Nanobody mutations against thioredoxin domain-containing protein 17

The site on this metazoan protein posed a mixed chemical problem. Hydrophobic side chains from its strands and a helix lay beside glutamates and an acidic loop with exposed backbone. A binder had to cover the nonpolar surface while giving the neighboring polar groups suitable partners.

Target sequence: MAGRIPQLQVENCAELFEKIEEQKGKRIFVMFIGAIDETGDSWCPDCVRAEPNVEKAVENFQGDKNAAVFILAIVGDRPTWKDPNNEFRVHEKLRLKSIPTLMEWNTTKEPLGDEQCQKAELVESFFE

Starting nanobody, 125 residues: QVQLVESGGGSVQAGGSLRLSCAASGQDVKDMTMGWFRQAPGKEREGVAALGSGGSSTYYADSVKGRFTVSLDNAKNTVYLQMNSLKPEDTALYYCAASVFFRSSIRTEKGYDYWGQGTQVTVSA

Predicted complex (target, then binder):
Amino acid sequence: MAGRIPQLQVENCAELFEKIEEQKGKRIFVMFIGAIDETGDSWCPDCVRAEPNVEKAVENFQGDKNAAVFILAIVGDRPTWKDPNNEFRVHEKLRLKSIPTLMEWNTTKEPLGDEQCQKAELVESFFE
Amino acid sequence: QVQLVESGGGSVQAGGSLRLSCAASGQDVKDMTMGWFRQAPGKEREGVAALGSGGSSTYYADSVKGRFTVSLDNAKNTVYLQMNSLKPEDTALYYCAASVFFRSSIRTEKGYDYWGQGTQVTVSA
Repeated sequence: MAGRIPQLQVENCAELFEKIEEQKGKRIFVMFIGAIDETGDSWCPDCVRAEPNVEKAVENFQGDKNAAVFILAIVGDRPTWKDPNNEFRVHEKLRLKSIPTLMEWNTTKEPLGDEQCQKAELVESFFE
Repeated sequence: QVQLVESGGGSVQAGGSLRLSCAASGQDVKDMTMGWFRQAPGKEREGVAALGSGGSSTYYADSVKGRFTVSLDNAKNTVYLQMNSLKPEDTALYYCAASVFFRSSIRTEKGYDYWGQGTQVTVSA
């Protein structure tokens, strides 16, 4: 039956790269966001604003849903993300500077940064 | 396609305990955000407790902190709400809800796609 692109969640780099290897051969989209904190809300306002754009783009994905996967990578709570030694910031294959960040793994496509993820047209085009 | 069935409601004296269950089908609870909401007569439905996907985060409303505990059992595909030290103001229809997409908020009903029918909890003074 037709459905959404499968969605996975990871909370560290080891999990991220494990899932990427398991999904080898598919289109792999990764979005890096801040955690939900004890208030029940995300501490990351740019991530909050990006959420509806990404949901719509994933829902409207026109490619083969069985040949794509969406990975949500949680970079931590605010203190953890603000630590310059956060593993997502320092990992040689990532070197994240901002969240949200949306990327397609194993492509030359430029990742979308925090401002770009808040622009619906850019996010929609990213999944084309 | 996701279906949620609550159970475990009933009547109890103040100070008592109840455990609500929410059995899910159609998708594994570990891959969903799961929330408990309640609605007292004449009031709006409010968030009580929630678990982010895979139990990655928890939320409790201030009115229930320290008294209620949310948990999941992956083997039974079930989420629980353990309610201790119940008060008359906890009297409400309790709903289980689920979202299959990531959410920036787990405490409000916005974004929860699937809902159970509710189970009544009545707490006598």

Numbering runs sequentially along each chain, not by an antibody scheme, and all mutations were in the binder. Every structure and every gain, loss or neutral effect below was computed, not measured.

Trial 1. K30R changed a CDR1 lysine that had no steady contact with the target. The mutation seemed to do nothing to predicted binding, and the starting design was kept. Arginine found no steady partner either, as might be expected of a charge-preserving swap outside the interface.

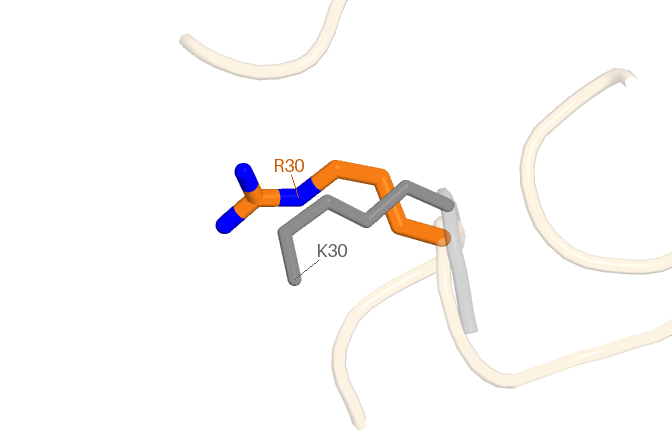
K30R, with no target residue near enough to draw; close-ups show old side chains in gray, new ones in orange and target residues in blue. Only one of the repeated predictions is pictured each time, with dashes for its possible hydrogen bonds; the text follows the consensus of the predictions, so the two can differ.

Trial 2. Y59M/I106L changed two residues lying against the target's acidic loop. Y59, in CDR2, rested on target T39 and G40, while I106, in CDR3, touched target I36 and G40 and shared a backbone hydrogen bond with G40. Placed in the best design so far, the pair shifted predicted binding sharply for the worse and was dropped. No reliable pose emerged. Both replacements were hydrophobic, so shape may have mattered, though neither could be singled out.

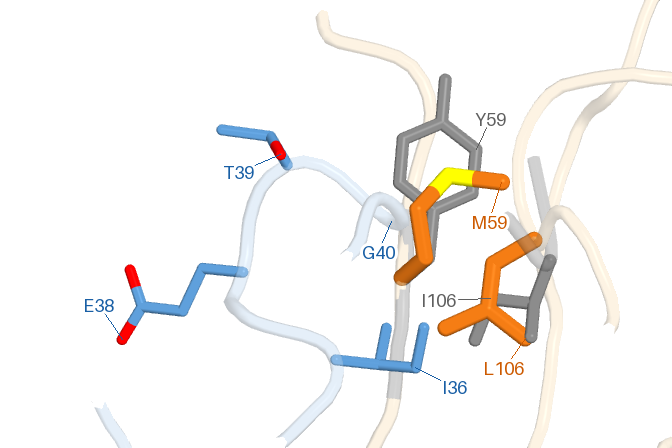
Y59M/I106L overlaid on the earlier pose, with target I36, E38, T39 and G40.

Trial 3. S105Y/I106H replaced the same isoleucine and its neighbor S105, which hydrogen-bonded to target D41 and the G40 backbone. The binder was now predicted to bind far less readily, and the pair was discarded. Its placement was uncertain. Two rings may have been too bulky for a segment running so close to the target's backbone.

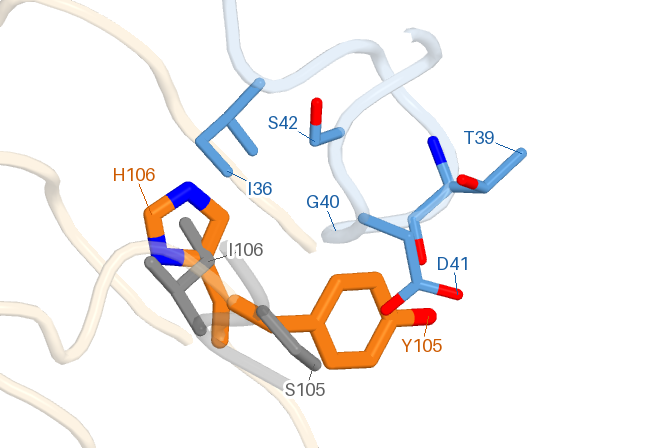
S105Y/I106H overlaid on the earlier pose, with target I36 and T39 through S42.

Trial 4. S56G/Y59R removed a CDR2 hydroxyl bonded to target Q9, along with the ring covering target T39 and G40. The change seemed to hurt predicted binding badly and was not kept. The model settled on no convincing arrangement. Arginine's charge might have suited the acidic loop, but any benefit apparently failed to offset the lost ring, the more flexible glycine, or both.

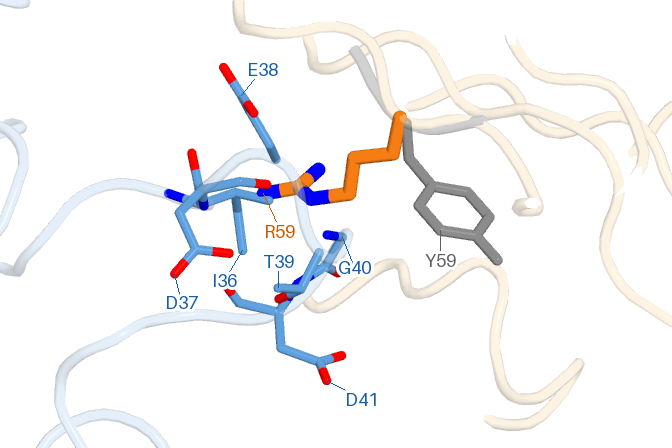
Y59R overlaid on the earlier pose, with target I36 through D41.

Trial 5. F102E replaced the CDR3 phenylalanine nestled among target M31, I33, E51, V54, F70 and L72. It shifted modelled binding very unfavorably and was rejected. No pose could be trusted, but the chemistry suggested a cause: a carboxylate here would give up water for a largely nonpolar pocket, with the like charge of target E51 alongside.

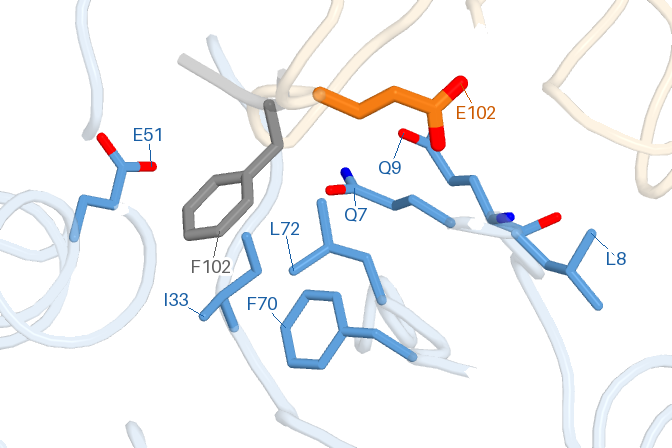
F102E with target Q7, L8, Q9, I33, E51, F70 and L72.

Trial 6. S56K changed only the serine bonded to target Q9. The binder was predicted to bind about as before, so the serine stayed. Lysine instead reached target E11, lying against it and forming a salt bridge. Trading one polar contact for another probably gained little, especially if water competed for both.

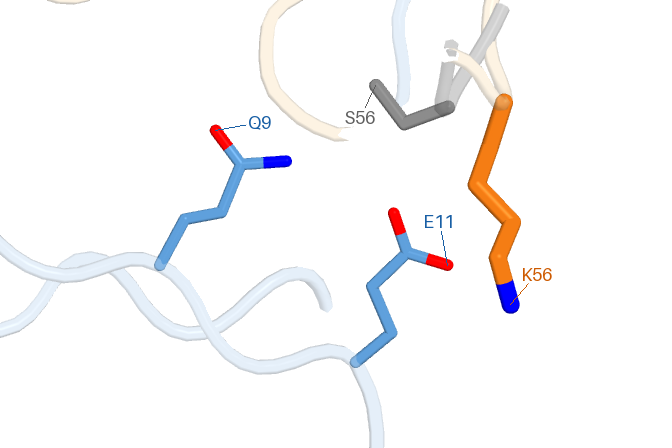
S56K with target Q9 and E11.

Trial 7. Y59V/S104T changed the tyrosine over target T39 and G40, together with CDR3 S104. That serine touched target V48, made a backbone hydrogen bond with target S42, and bonded to target E51 through both its backbone and its hydroxyl. The pair seemed to hurt predicted binding severely and was dropped. Without a dependable pose, the cause stayed open: valine might have been too short to cover the loop, but this trial could not separate the two mutations.

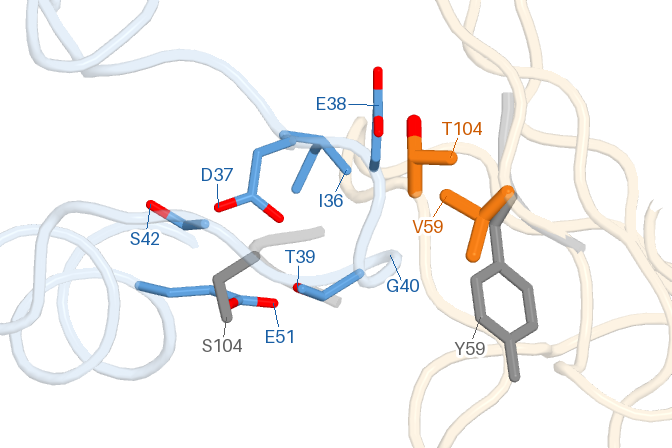
Y59V/S104T overlaid on the earlier pose, with target I36 through G40, S42 and E51.

Trial 8. S56N/F101D altered the partner of target Q9 and a CDR3 ring lying across target Q7, V54, E55 and V58. In the best design so far, the pair moved predicted binding steeply downward and was set aside. N56 touched target E11, and D101 formed a salt bridge with target R4. However, binder F102 lost target F70, and binder R103 lost its bridge to target E51. The new ion pair probably could not repay the lost nonpolar cover and disturbed neighbors, although S56N may have contributed.

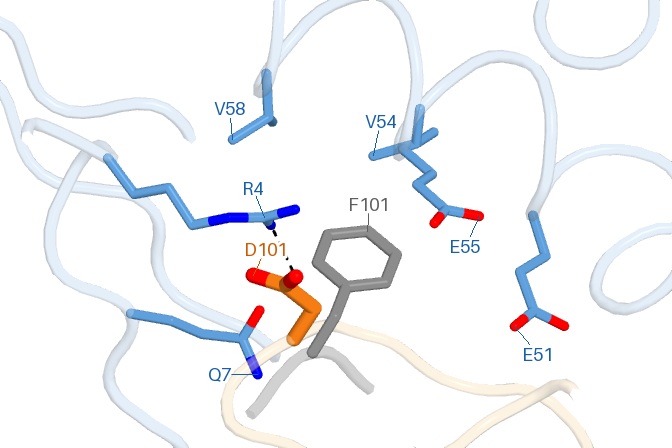
F101D with target R4, Q7, E51, V54, E55 and V58.

Trial 9. R103D reversed the charge of the CDR3 arginine that bridged target E51 and E55. The binder was predicted to bind much less readily, and the arginine was retained. The variant had no well-defined pose. Aspartate presumably turned attraction to both glutamates into repulsion.

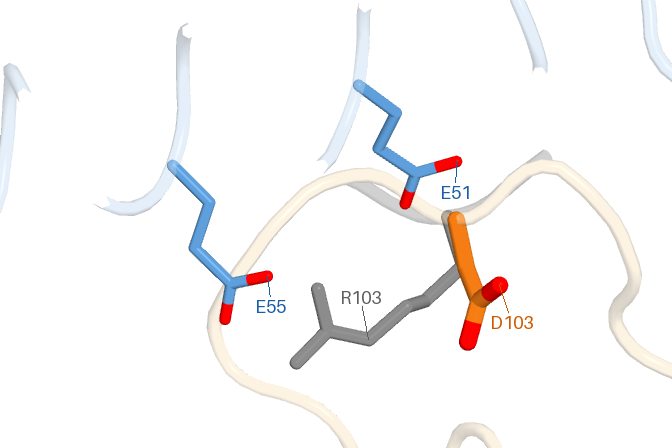
R103D with target E51 and E55.

Trial 10. F101L/I106A shrank the side chains covering target Q7, V54, E55 and V58 on one side and target I36 and G40 on the other. The change seemed to hurt predicted binding and was not adopted. L101 held target Q7 and E55 but lost the valines, while A106 kept only the backbone bond to target G40. Binder S57, R103 and R107 also lost contacts, and binder K30 approached the like-charged target K19. New hydrogen bonds from binder Q27 and R107 to the target backbone apparently did not make up for the looser packing.

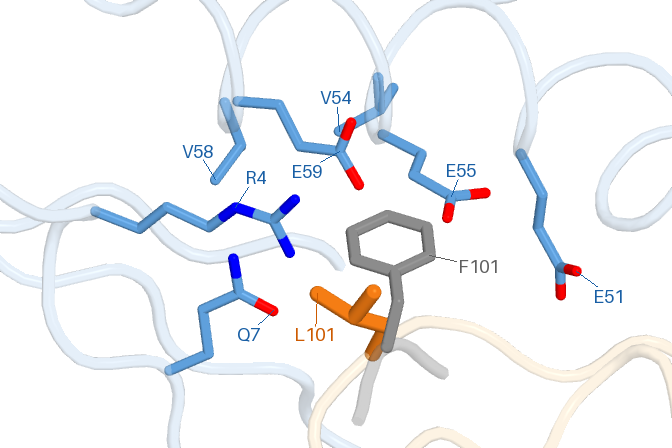
F101L with target R4, Q7, E51, V54, E55, V58 and E59.

Trial 11. S57T/Y59L changed the CDR2 residues resting on target I36 and on target T39 and G40, respectively. The pair shifted computed binding unfavorably and was discarded. L59 still met the same residues, but T57 only grazed target I36 and D37, and binder R107 no longer lay against target D41. A poorer fit along the loop was plausible. Every variant lacking Y59 had fared worse, though each carried a second mutation.

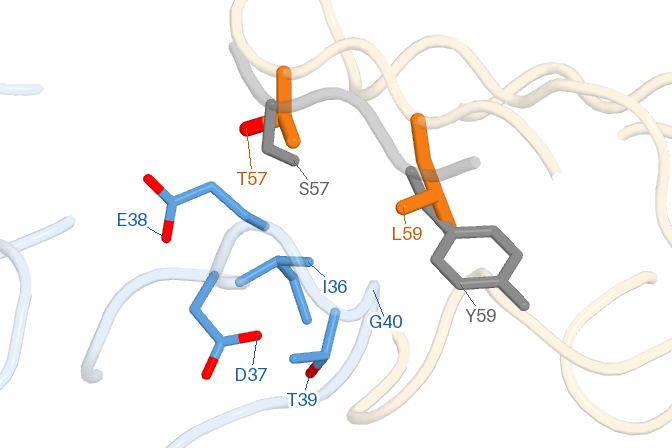
S57T/Y59L with target I36 through G40.

Trial 12. G52S/F102W changed a CDR2 glycine with no steady target contact and the phenylalanine in the hydrophobic pocket. The binder was now predicted to bind more readily, and this became the best design so far. S52 made no steady contact either. W102 touched target M31, I33, E51, V54 and L72, but not F70. The larger ring may have filled the pocket better, or serine may have stiffened CDR2; neither mutation was tried alone.

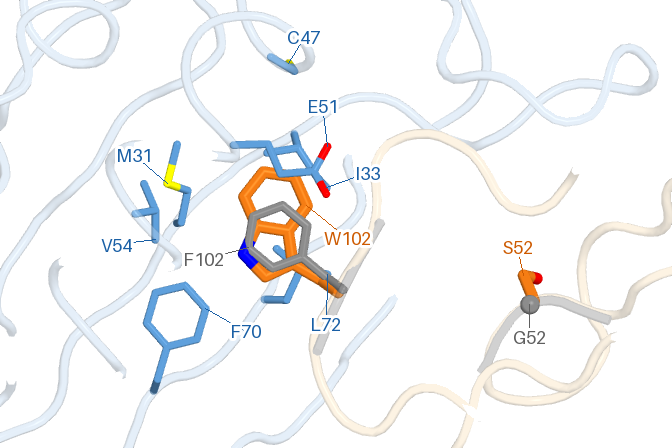
G52S/F102W with target M31, I33, C47, E51, V54, F70 and L72.

Trial 13. S57G, made on the G52S/F102W design, removed a side chain that now both touched target I36 and hydrogen-bonded to its backbone. The mutation seemed to make little difference to predicted binding and was not carried forward. Glycine only brushed target I36, suggesting that the serine's contacts were worth little.

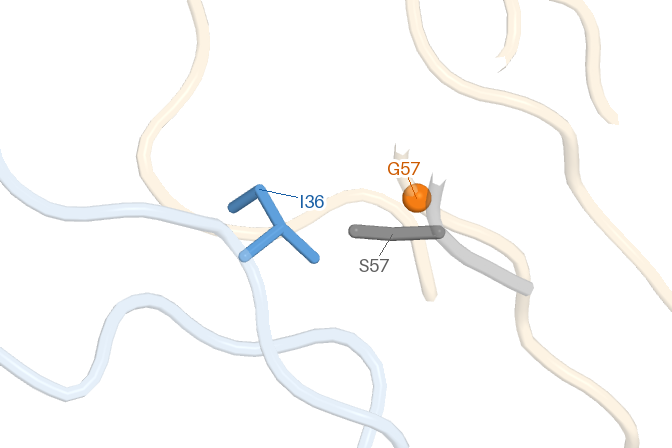
S57G with target I36.

Trial 14. S104T added a methyl group to the serine that touched target V48 and bonded to target S42 and E51. Placed in the best design so far, it shifted predicted binding favorably and was kept. Threonine preserved the hydrogen bonds and now packed against target S42, C47 and E51 as well as V48. The methyl probably filled spare room without displacing the hydroxyl. This cast suspicion on Y59V in trial 7, although the background had since changed.

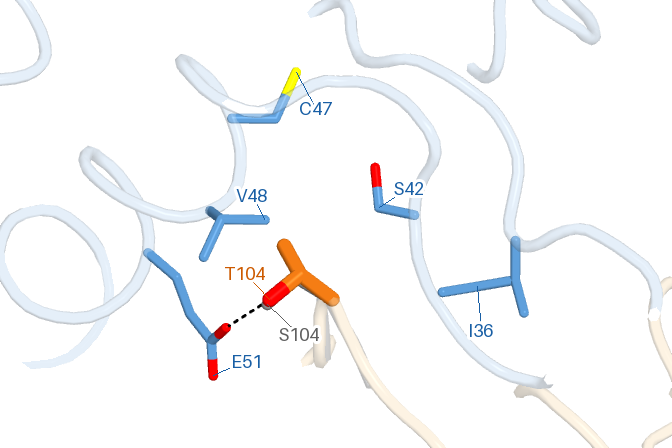
S104T with target I36, S42, C47, V48 and E51.

Trial 15. T104V replaced that threonine's hydroxyl, a partner of target E51, with a methyl. The binder was predicted to bind far less readily, so threonine stayed. No credible pose was found. Because valine has nearly the same shape, the likely cause was the missing hydrogen bond, which would leave the glutamate facing a nonpolar group.

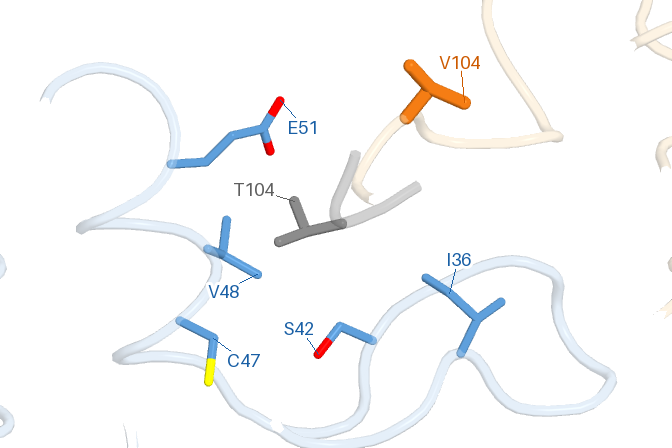
T104V overlaid on the earlier pose, with target I36, S42, C47, V48 and E51.

The best design overall carried G52S/F102W/S104T. It was predicted to bind better than the start, with a confidently modelled interface.

Final sequence: QVQLVESGGGSVQAGGSLRLSCAASGQDVKDMTMGWFRQAPGKEREGVAALSSGGSSTYYADSVKGRFTVSLDNAKNTVYLQMNSLKPEDTALYYCAASVFWRTSIRTEKGYDYWGQGTQVTVSA

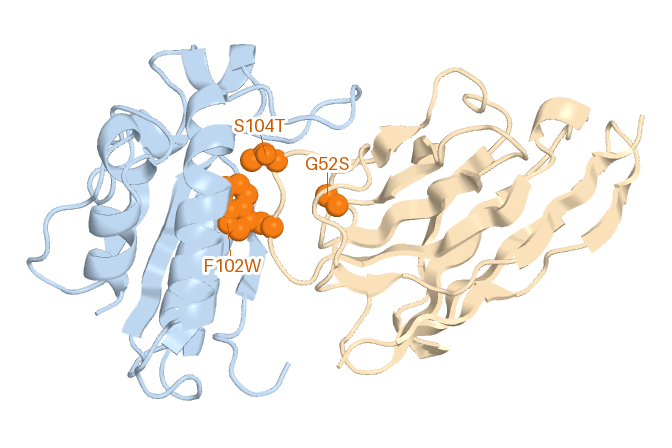
The final complex, with the target pale blue, the binder pale orange and side chains that differ from the start as orange spheres.

The predictions favored an interface carried mainly by CDR3. Position 102 needed a large aromatic for the pocket around target M31, I33, V54 and L72, with tryptophan succeeding alongside G52S. Position 103 favored a positive charge facing target E51 and E55. Position 104 needed a small side chain with a hydroxyl for target E51, preferably threonine. Binder S105, I106 and R107 held the target loop around G40 and D41, though none was varied alone.

Paired mutations gave weaker support for keeping Y59 and F101, and the latter was not among the final model's steady contacts. Binder positions 30, 56 and 57 tolerated the single swaps tried, without gain. The predictions argued against acidic residues at binder 101 to 103, loss of the hydroxyl at 104, rings at 105 and 106 together, and shrinking 101 and 106 together.